Side-chain swaps in a nanobody against a DUF3572 protein

The target is a DUF3572 domain-containing protein from Devosiaceae: MRDRVDTQELLAVGDACLSWLAADVNELERFMALAGYSPQRLRESVGTRALAEGLVDYFGRHEALLLAMCANAGLDVNRVMRLWHGLNPQS

The starting binder is this nanobody, numbered sequentially rather than by an antibody scheme: EVQLLESGGGLVQPGGSLRLSCAASGFLFFAHLMSWVRQAPGKGPEWVSGIFPSGIITYYARSVKGRFTISRDNSKNTLYLQMNSLRAEDTAVYYCARSYVRPVPGGIEFVVDYRGQGTLVTVSS

This is the structural model for those sequences.
Amino acid sequence: MRDRVDTQELLAVGDACLSWLAADVNELERFMALAGYSPQRLRESVGTRALAEGLVDYFGRHEALLLAMCANAGLDVNRVMRLWHGLNPQS
Amino acid sequence: EVQLLESGGGLVQPGGSLRLSCAASGFLFFAHLMSWVRQAPGKGPEWVSGIFPSGIITYYARSVKGRFTISRDNSKNTLYLQMNSLRAEDTAVYYCARSYVRPVPGGIEFVVDYRGQGTLVTVSS
């Protein structure tokens, strides 16, 4: 099993993703609709691995959004892409 | 209508402790970065501390690191600042602030987009 994603790093990136979405209500609502979150369920999920995985996956599938978030948050895009690939291993 | 209401300020002796609270409403508190900013008499504002949505990632100004602890309770829409080992130079009005980050050379910068009315902390003998 090659999925050895560090939970603390994953949670940190998830927080950055969520912070980015909080500045854009339309994008936040799109994530919530696609991932099946109500506002209450999203609030309850902050800090969980499951939410962080969903956020990283959302950004990983939307390259322009990922690049913008990483540039704004000062994150290394390559490290975030490695996290995303770790969550979505290929055969 | 973003609302941020600070409380818990007061008079305290050097070496003492104080805990500030900030009640937030009118926005999705749990999804926002939050900061504490202070303004000493006759001085410009000084960023003190910042915290990411989950509460796991925190940042501190060098002048307060090791003495102050920022935390949040997303179920209560409340931001906290635990201030220990207080010094006279910590005397200021402390503001709860909604923030975002932007990259700067060597790291990140917290940028305030909304702040409360503030709570006064006086550290004096």

Every structure and binding effect here is a computer prediction, not a measurement.

1. Q: Binder Arg102, in CDR3, only grazes target Asn72. What would you expect R102I to do to the strength of binding, if anything? A: Probably weaken it, so the starting design remains the running best. The candidate cannot be placed reliably on the target, and so faint an original contact does not explain the loss.

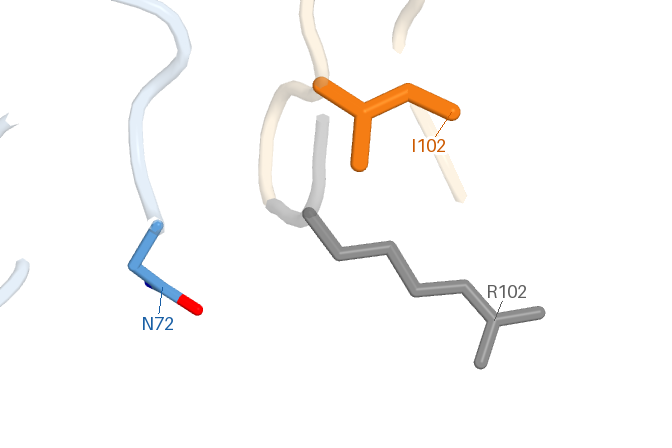
R102I beside target Asn72, with the old side chain in gray, the new one in orange and the target in blue. These views use one predicted model apiece and draw its polar contacts as dashes; the description keeps to bonds found in a majority of the models.

2. Q: Binder Ile108, also in CDR3, brushes target Ala73 and Gly74, where a helix gives way to a loop. Would I108F make a stronger or a weaker binder? A: Weaker, the prediction suggests, and the swap is dropped. No dependable binding arrangement emerges, which leaves the cause unclear.

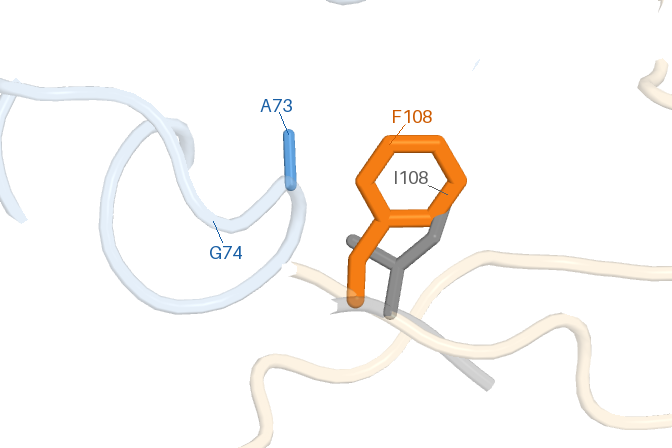
I108F with target Ala73 and Gly74.

3. Q: Binder Phe52, in CDR2, rests against Asp15 and Ala16 on a target helix. Does binding get worse or better with F52Y? A: Far better, by prediction, and this candidate becomes the running best. Tyr52 keeps both contacts and also reaches target Ser19. The ring probably preserves the packing while the added hydroxyl suits the polar side chains nearby.

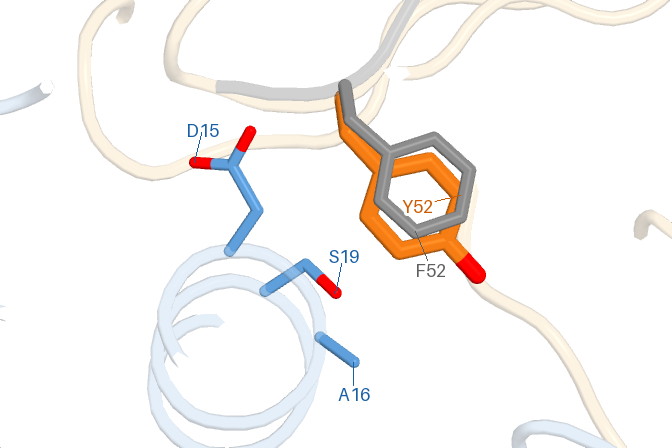
F52Y with target Asp15, Ala16 and Ser19.

4. Q: Binder Pro103, in CDR3, lies against target Asn72 near the end of a helix. Is P103A likely to gain or lose affinity? A: It is predicted to gain affinity, and the swap is carried forward. The backbone of Ala103 forms a hydrogen bond with that of target Asn72, and binder Val101 now meets target Ala73. Proline has no backbone NH and restricts a loop's shape, so alanine may help by supplying a donor and letting CDR3 settle.

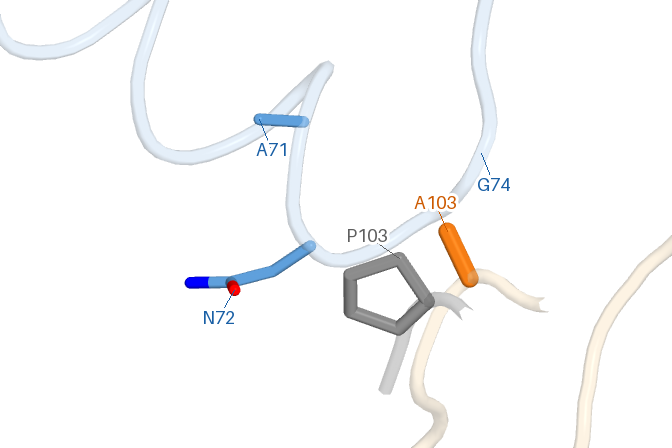
P103A, with the old binder laid onto the new pose, beside target Ala71, Asn72 and Gly74.

5. Q: Binder Ala31, in CDR1, sits against Leu18 on a target helix. Is the nanobody a worse binder after A31Y than the running best is? A: Yes, it is predicted to bind far worse, so Ala31 stays. The modelled complex is too uncertain to show new contacts. A plausible reason is that a space suited to a methyl group cannot hold an aromatic ring.

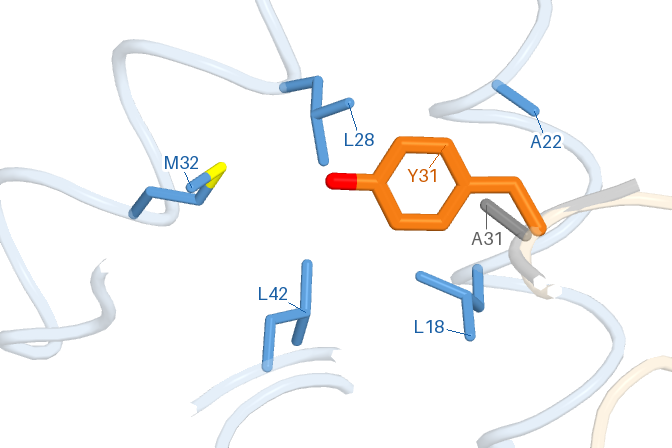
A31Y with target Leu18, Ala22, Leu28, Met32 and Leu42.

6. Q: With Tyr52 and Ala103 now in the binder, its Ile108 still just skims target Ala73 and Gly74. Is I108F going to bind the target worse in this setting? A: No, about equally in the prediction, and the swap is not kept. Phe108 makes only glancing contact with target Ala73, so the ring seems to have little to grip. The contrast with candidate 2 suggests that a swap's effect can depend on the rest of the binder.

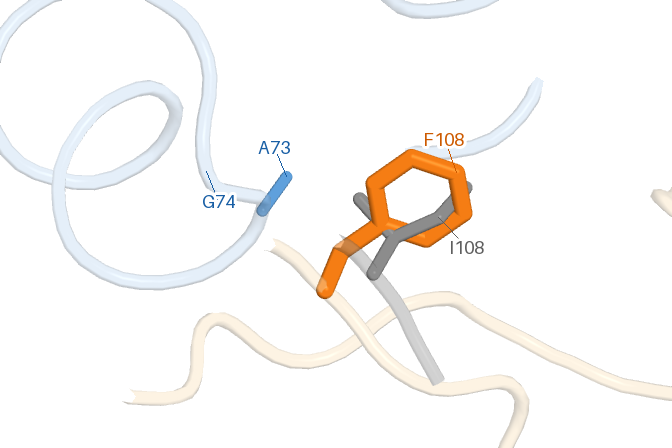
I108F beside target Ala73 and Gly74.

7. Q: In the running best, binder Tyr52 covers target Asp15 and Ala16. What would you expect Y52L to do to binding? A: Probably weaken it, so Tyr52 is retained. Leu52 holds on to target Asp15 but loses Ala16. A smaller, branched side chain presumably covers this helix face less well than a flat ring.

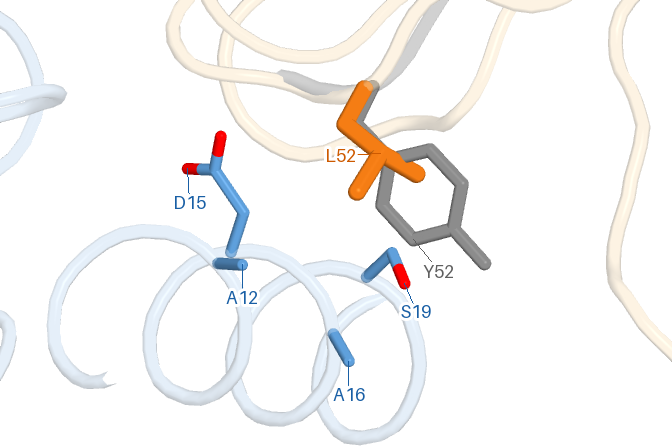
Y52L with target Ala12, Asp15, Ala16 and Ser19.

8. Q: Binder Ser54, in CDR2, hydrogen-bonds to target Asp15 through both its backbone and its hydroxyl. Would S54K make a stronger or a weaker binder? A: Much weaker, as computed, and it is set aside. The candidate finds no convincing position on the target. Lysine might look a natural partner for aspartate, but it removes the hydroxyl and is probably too long to reproduce serine's close hydrogen bonding.

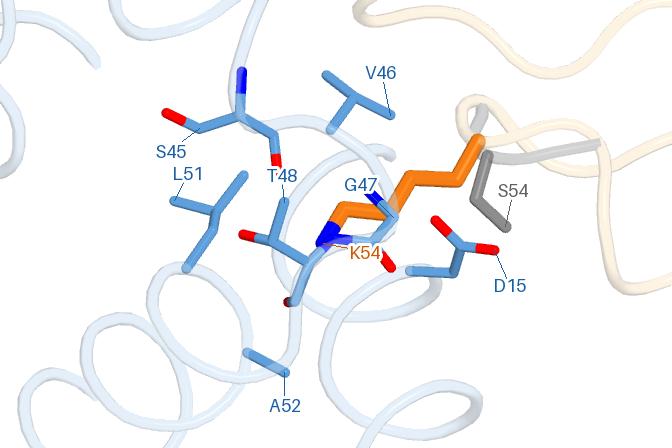
S54K, laid onto the earlier design's pose, with target residues including Asp15, Val46, Gly47 and Thr48.

9. Q: Binder Phe30, in CDR1, nestles against target Leu42, Arg43 and Val46. Can you tell whether binding gets worse or better with F30I? A: Far worse, according to the prediction, and Phe30 stays. Ile30 touches the same residues, and the binder's framework Asn74 and Asn77 even gain hydrogen bonds to target Arg43. These contacts do not explain the loss, though the flat ring may fit this largely hydrophobic patch more closely.

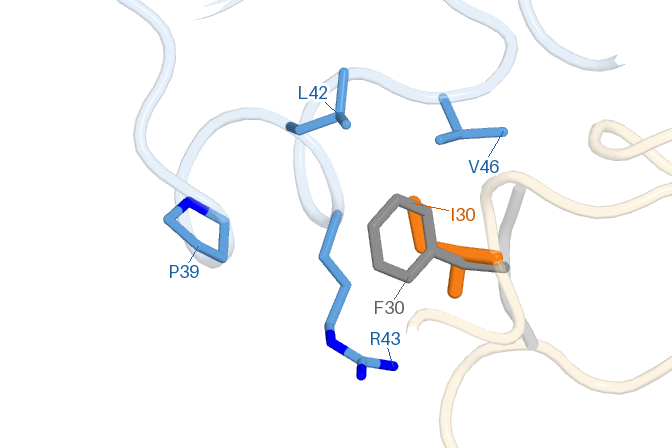
F30I with target Pro39, Leu42, Arg43 and Val46.

10. Q: Binder Ser54 holds target Asp15 by backbone and side-chain hydrogen bonds. Is S54R likely to gain or lose affinity? A: It is expected to lose a great deal and is not adopted. No trustworthy complex is obtained. Arginine, like lysine, offers a complementary charge, which suggests that small size and hydrogen-bond geometry matter more here than charge.

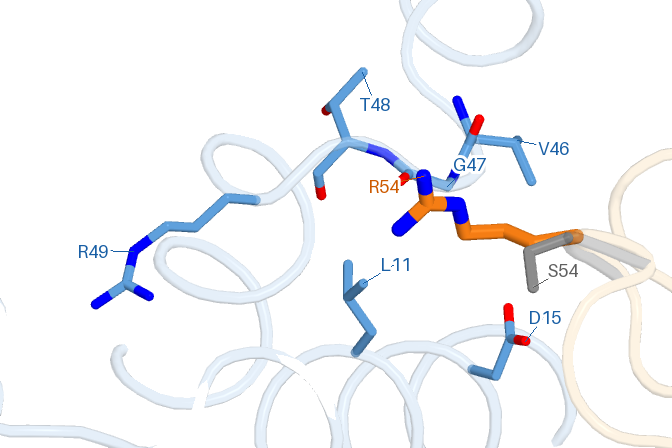
S54R, laid onto the earlier design's pose, with target residues including Leu11, Asp15, Val46 and Arg49.

11. Q: Binder His32, in CDR1, leans on Ala22 of a target helix. Does H32Y leave a worse binder than the running best? A: Yes, its computed binding is far worse, so His32 remains. Tyr32 still contacts target Ala22 and adds a hydrogen bond to its backbone, so the contacts offer no explanation. Perhaps the larger ring is harder to accommodate.

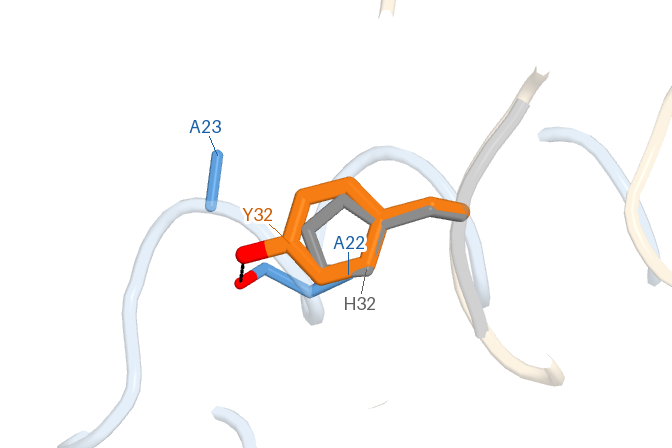
H32Y with target Ala22 and Ala23.

12. Q: The ring of binder Phe30 lies on target Leu42, Arg43 and Val46. Is the F30W candidate going to bind the target worse? A: Yes, much worse by prediction, and it is discarded. Trp30 keeps the same neighbours, so again the contacts leave the loss unexplained. Taken with F30I, this suggests that the patch favors phenylalanine's particular size and shape, beyond simply being hydrophobic or aromatic.

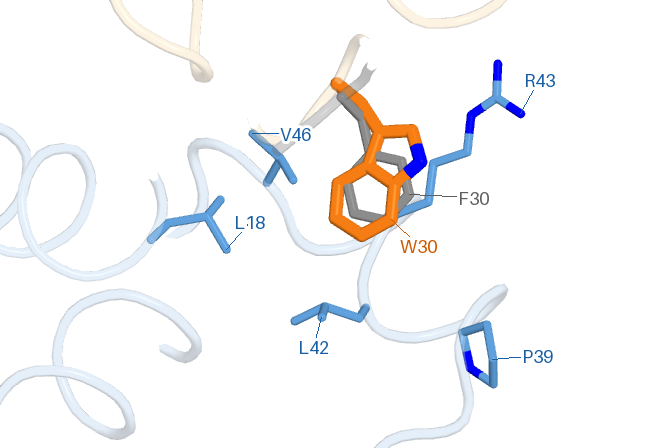
F30W with target Leu18, Pro39, Leu42, Arg43 and Val46.

13. Q: Binder Pro53, in CDR2, fits against target Asp15, Leu18 and Ser19. What effect, if any, would you expect P53N to have on binding strength? A: A large drop is predicted, and Pro53 is kept. Where the candidate would sit is uncertain. Proline probably both shapes the loop and presents a compact nonpolar surface, and the polar, more flexible asparagine would be a poor substitute in either role.

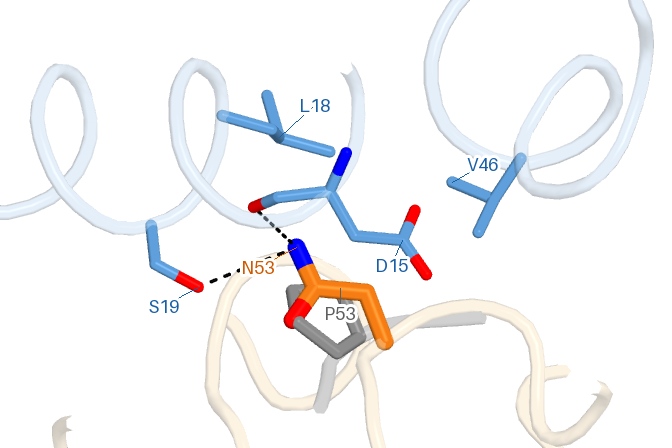
P53N with target Asp15, Leu18, Ser19 and Val46.

14. Q: Binder His32 rests on target Ala22. Would H32L give a stronger or a weaker candidate for binding? A: Far weaker, it seems from the prediction, so the running best is unchanged. Leu32 still meets target Ala22. Binder Ala31 gains a backbone hydrogen bond to target Ser19, while binder Pro53 loses its contact there, and binder Asn74 and Asn77 gain hydrogen bonds to target Arg43. These scattered changes may reflect a less favorable seating. Since tyrosine also fares badly, histidine's compact polar ring may be what suits this spot.

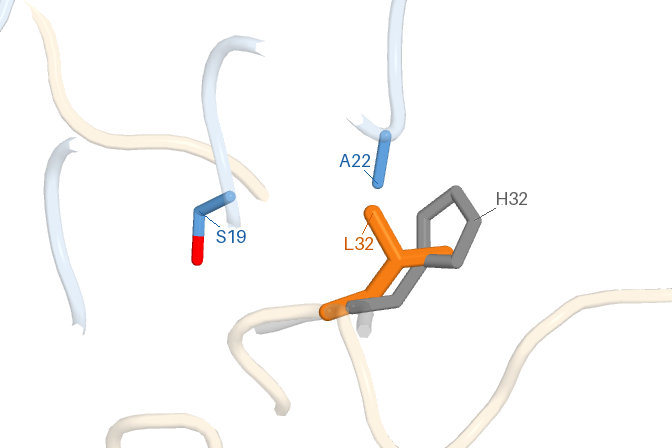
H32L with target Ser19 and Ala22.

15. Q: Binder Leu28, in CDR1, only just reaches the target's own Leu28, while binder Ile56, in CDR2, skims target Gln8, Leu11 and Gly47. Does binding get worse or better with L28F and I56L together? A: Better, the prediction says, and both swaps join the running best. Binder Phe28 presses against target Leu28 and Pro39, while Leu56 lightly touches target Leu11 and Asp15. The larger ring may close a gap to a hydrophobic patch, but neither swap is tried alone, so neither can take the credit.

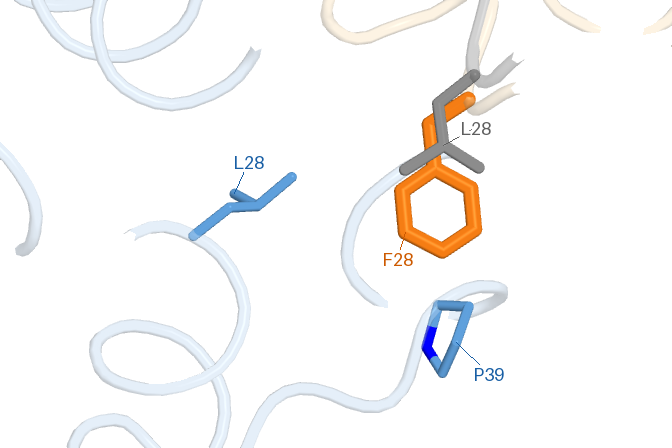
The binder's L28F swap with target Leu28 and Pro39.

16. Q: Binder Ile108 now has just a faint contact with target Ala73. Is I108L likely to gain or lose affinity? A: Likely neither; predicted affinity holds, and Ile108 stays. Leu108 merely brushes target Ala73 and Gly74. Exchanging similar side chains at the rim of the interface probably changes little.

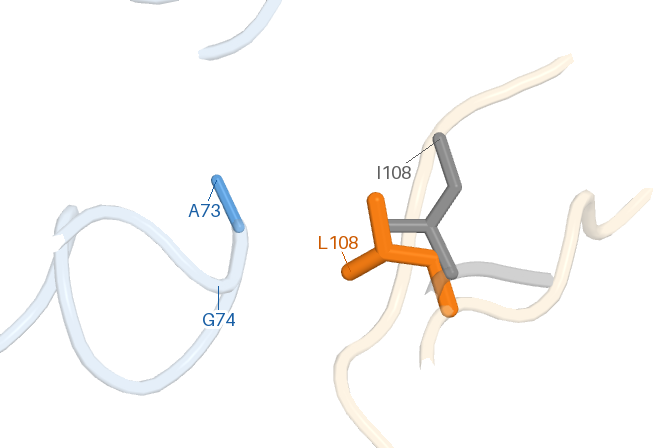
I108L with target Ala73 and Gly74.

17. Q: Binder Ala31 contacts target Leu18, and binder Tyr52 lies over target Asp15 and Ala16. Is the nanobody a worse binder after A31L and Y52R than the running best is? A: Yes, its modelled binding is far worse, and neither swap is kept. The candidate has no reliable placement. Crowding at position 31 and loss of the ring at 52 would both fit earlier results, but their effects cannot be separated here.

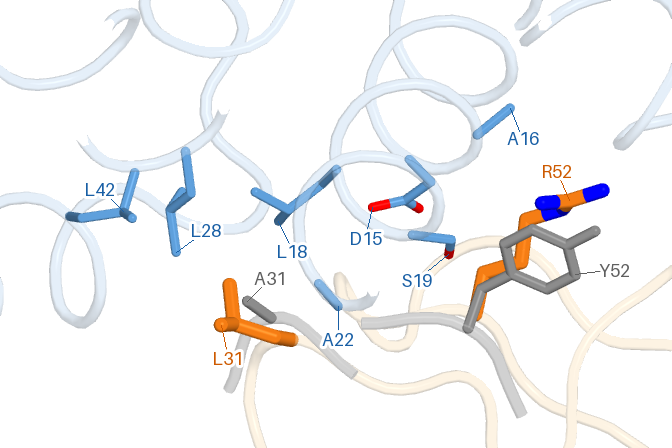
A31L and Y52R with target residues including Asp15, Ala16, Leu18 and Ser19.

The overall best is candidate 15, which carries L28F, F52Y, I56L and P103A and is predicted to bind far better than the start: EVQLLESGGGLVQPGGSLRLSCAASGFFFFAHLMSWVRQAPGKGPEWVSGIYPSGLITYYARSVKGRFTISRDNSKNTLYLQMNSLRAEDTAVYYCARSYVRAVPGGIEFVVDYRGQGTLVTVSS

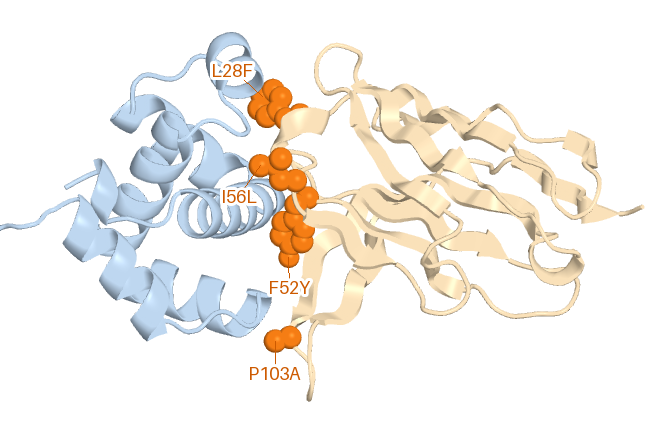
The final complex, with the target in pale blue, the binder in pale orange and the side chains that differ from the start as orange spheres.

Against this target, the predictions favor a CDR2 that fits closely around the helix bearing target Asp15. In the binder, that means tyrosine at 52 over target Asp15 and Ala16, proline at 53 against target Asp15, Leu18 and Ser19, and a small hydrogen-bonding serine at 54. Binder Ile57, never varied, adds packing against target Ala12 and Asp15.

In CDR1 they favor phenylalanine at 30 for target Leu42, Arg43 and Val46, a small alanine at 31 for target Leu18, and histidine at 32, which in the final complex both touches target Ala22 and hydrogen-bonds to its backbone. Binder Phe28, reaching target Leu28 and Pro39, is favored as a pair with binder Leu56. In CDR3, binder Val101 and Ala103 hold target Asn72 through their backbones, with alanine preferred to proline at 103, while the swaps at peripheral position 108 bring no gain.

The predictions argue against bulk at binder position 31, long basic side chains at 54, and giving up the ring at 52 or the proline at 53. They also caution against judging by contacts alone: the replacements for binder Phe30 and His32 keep their target neighbours, and some add hydrogen bonds, yet all are predicted to bind far worse.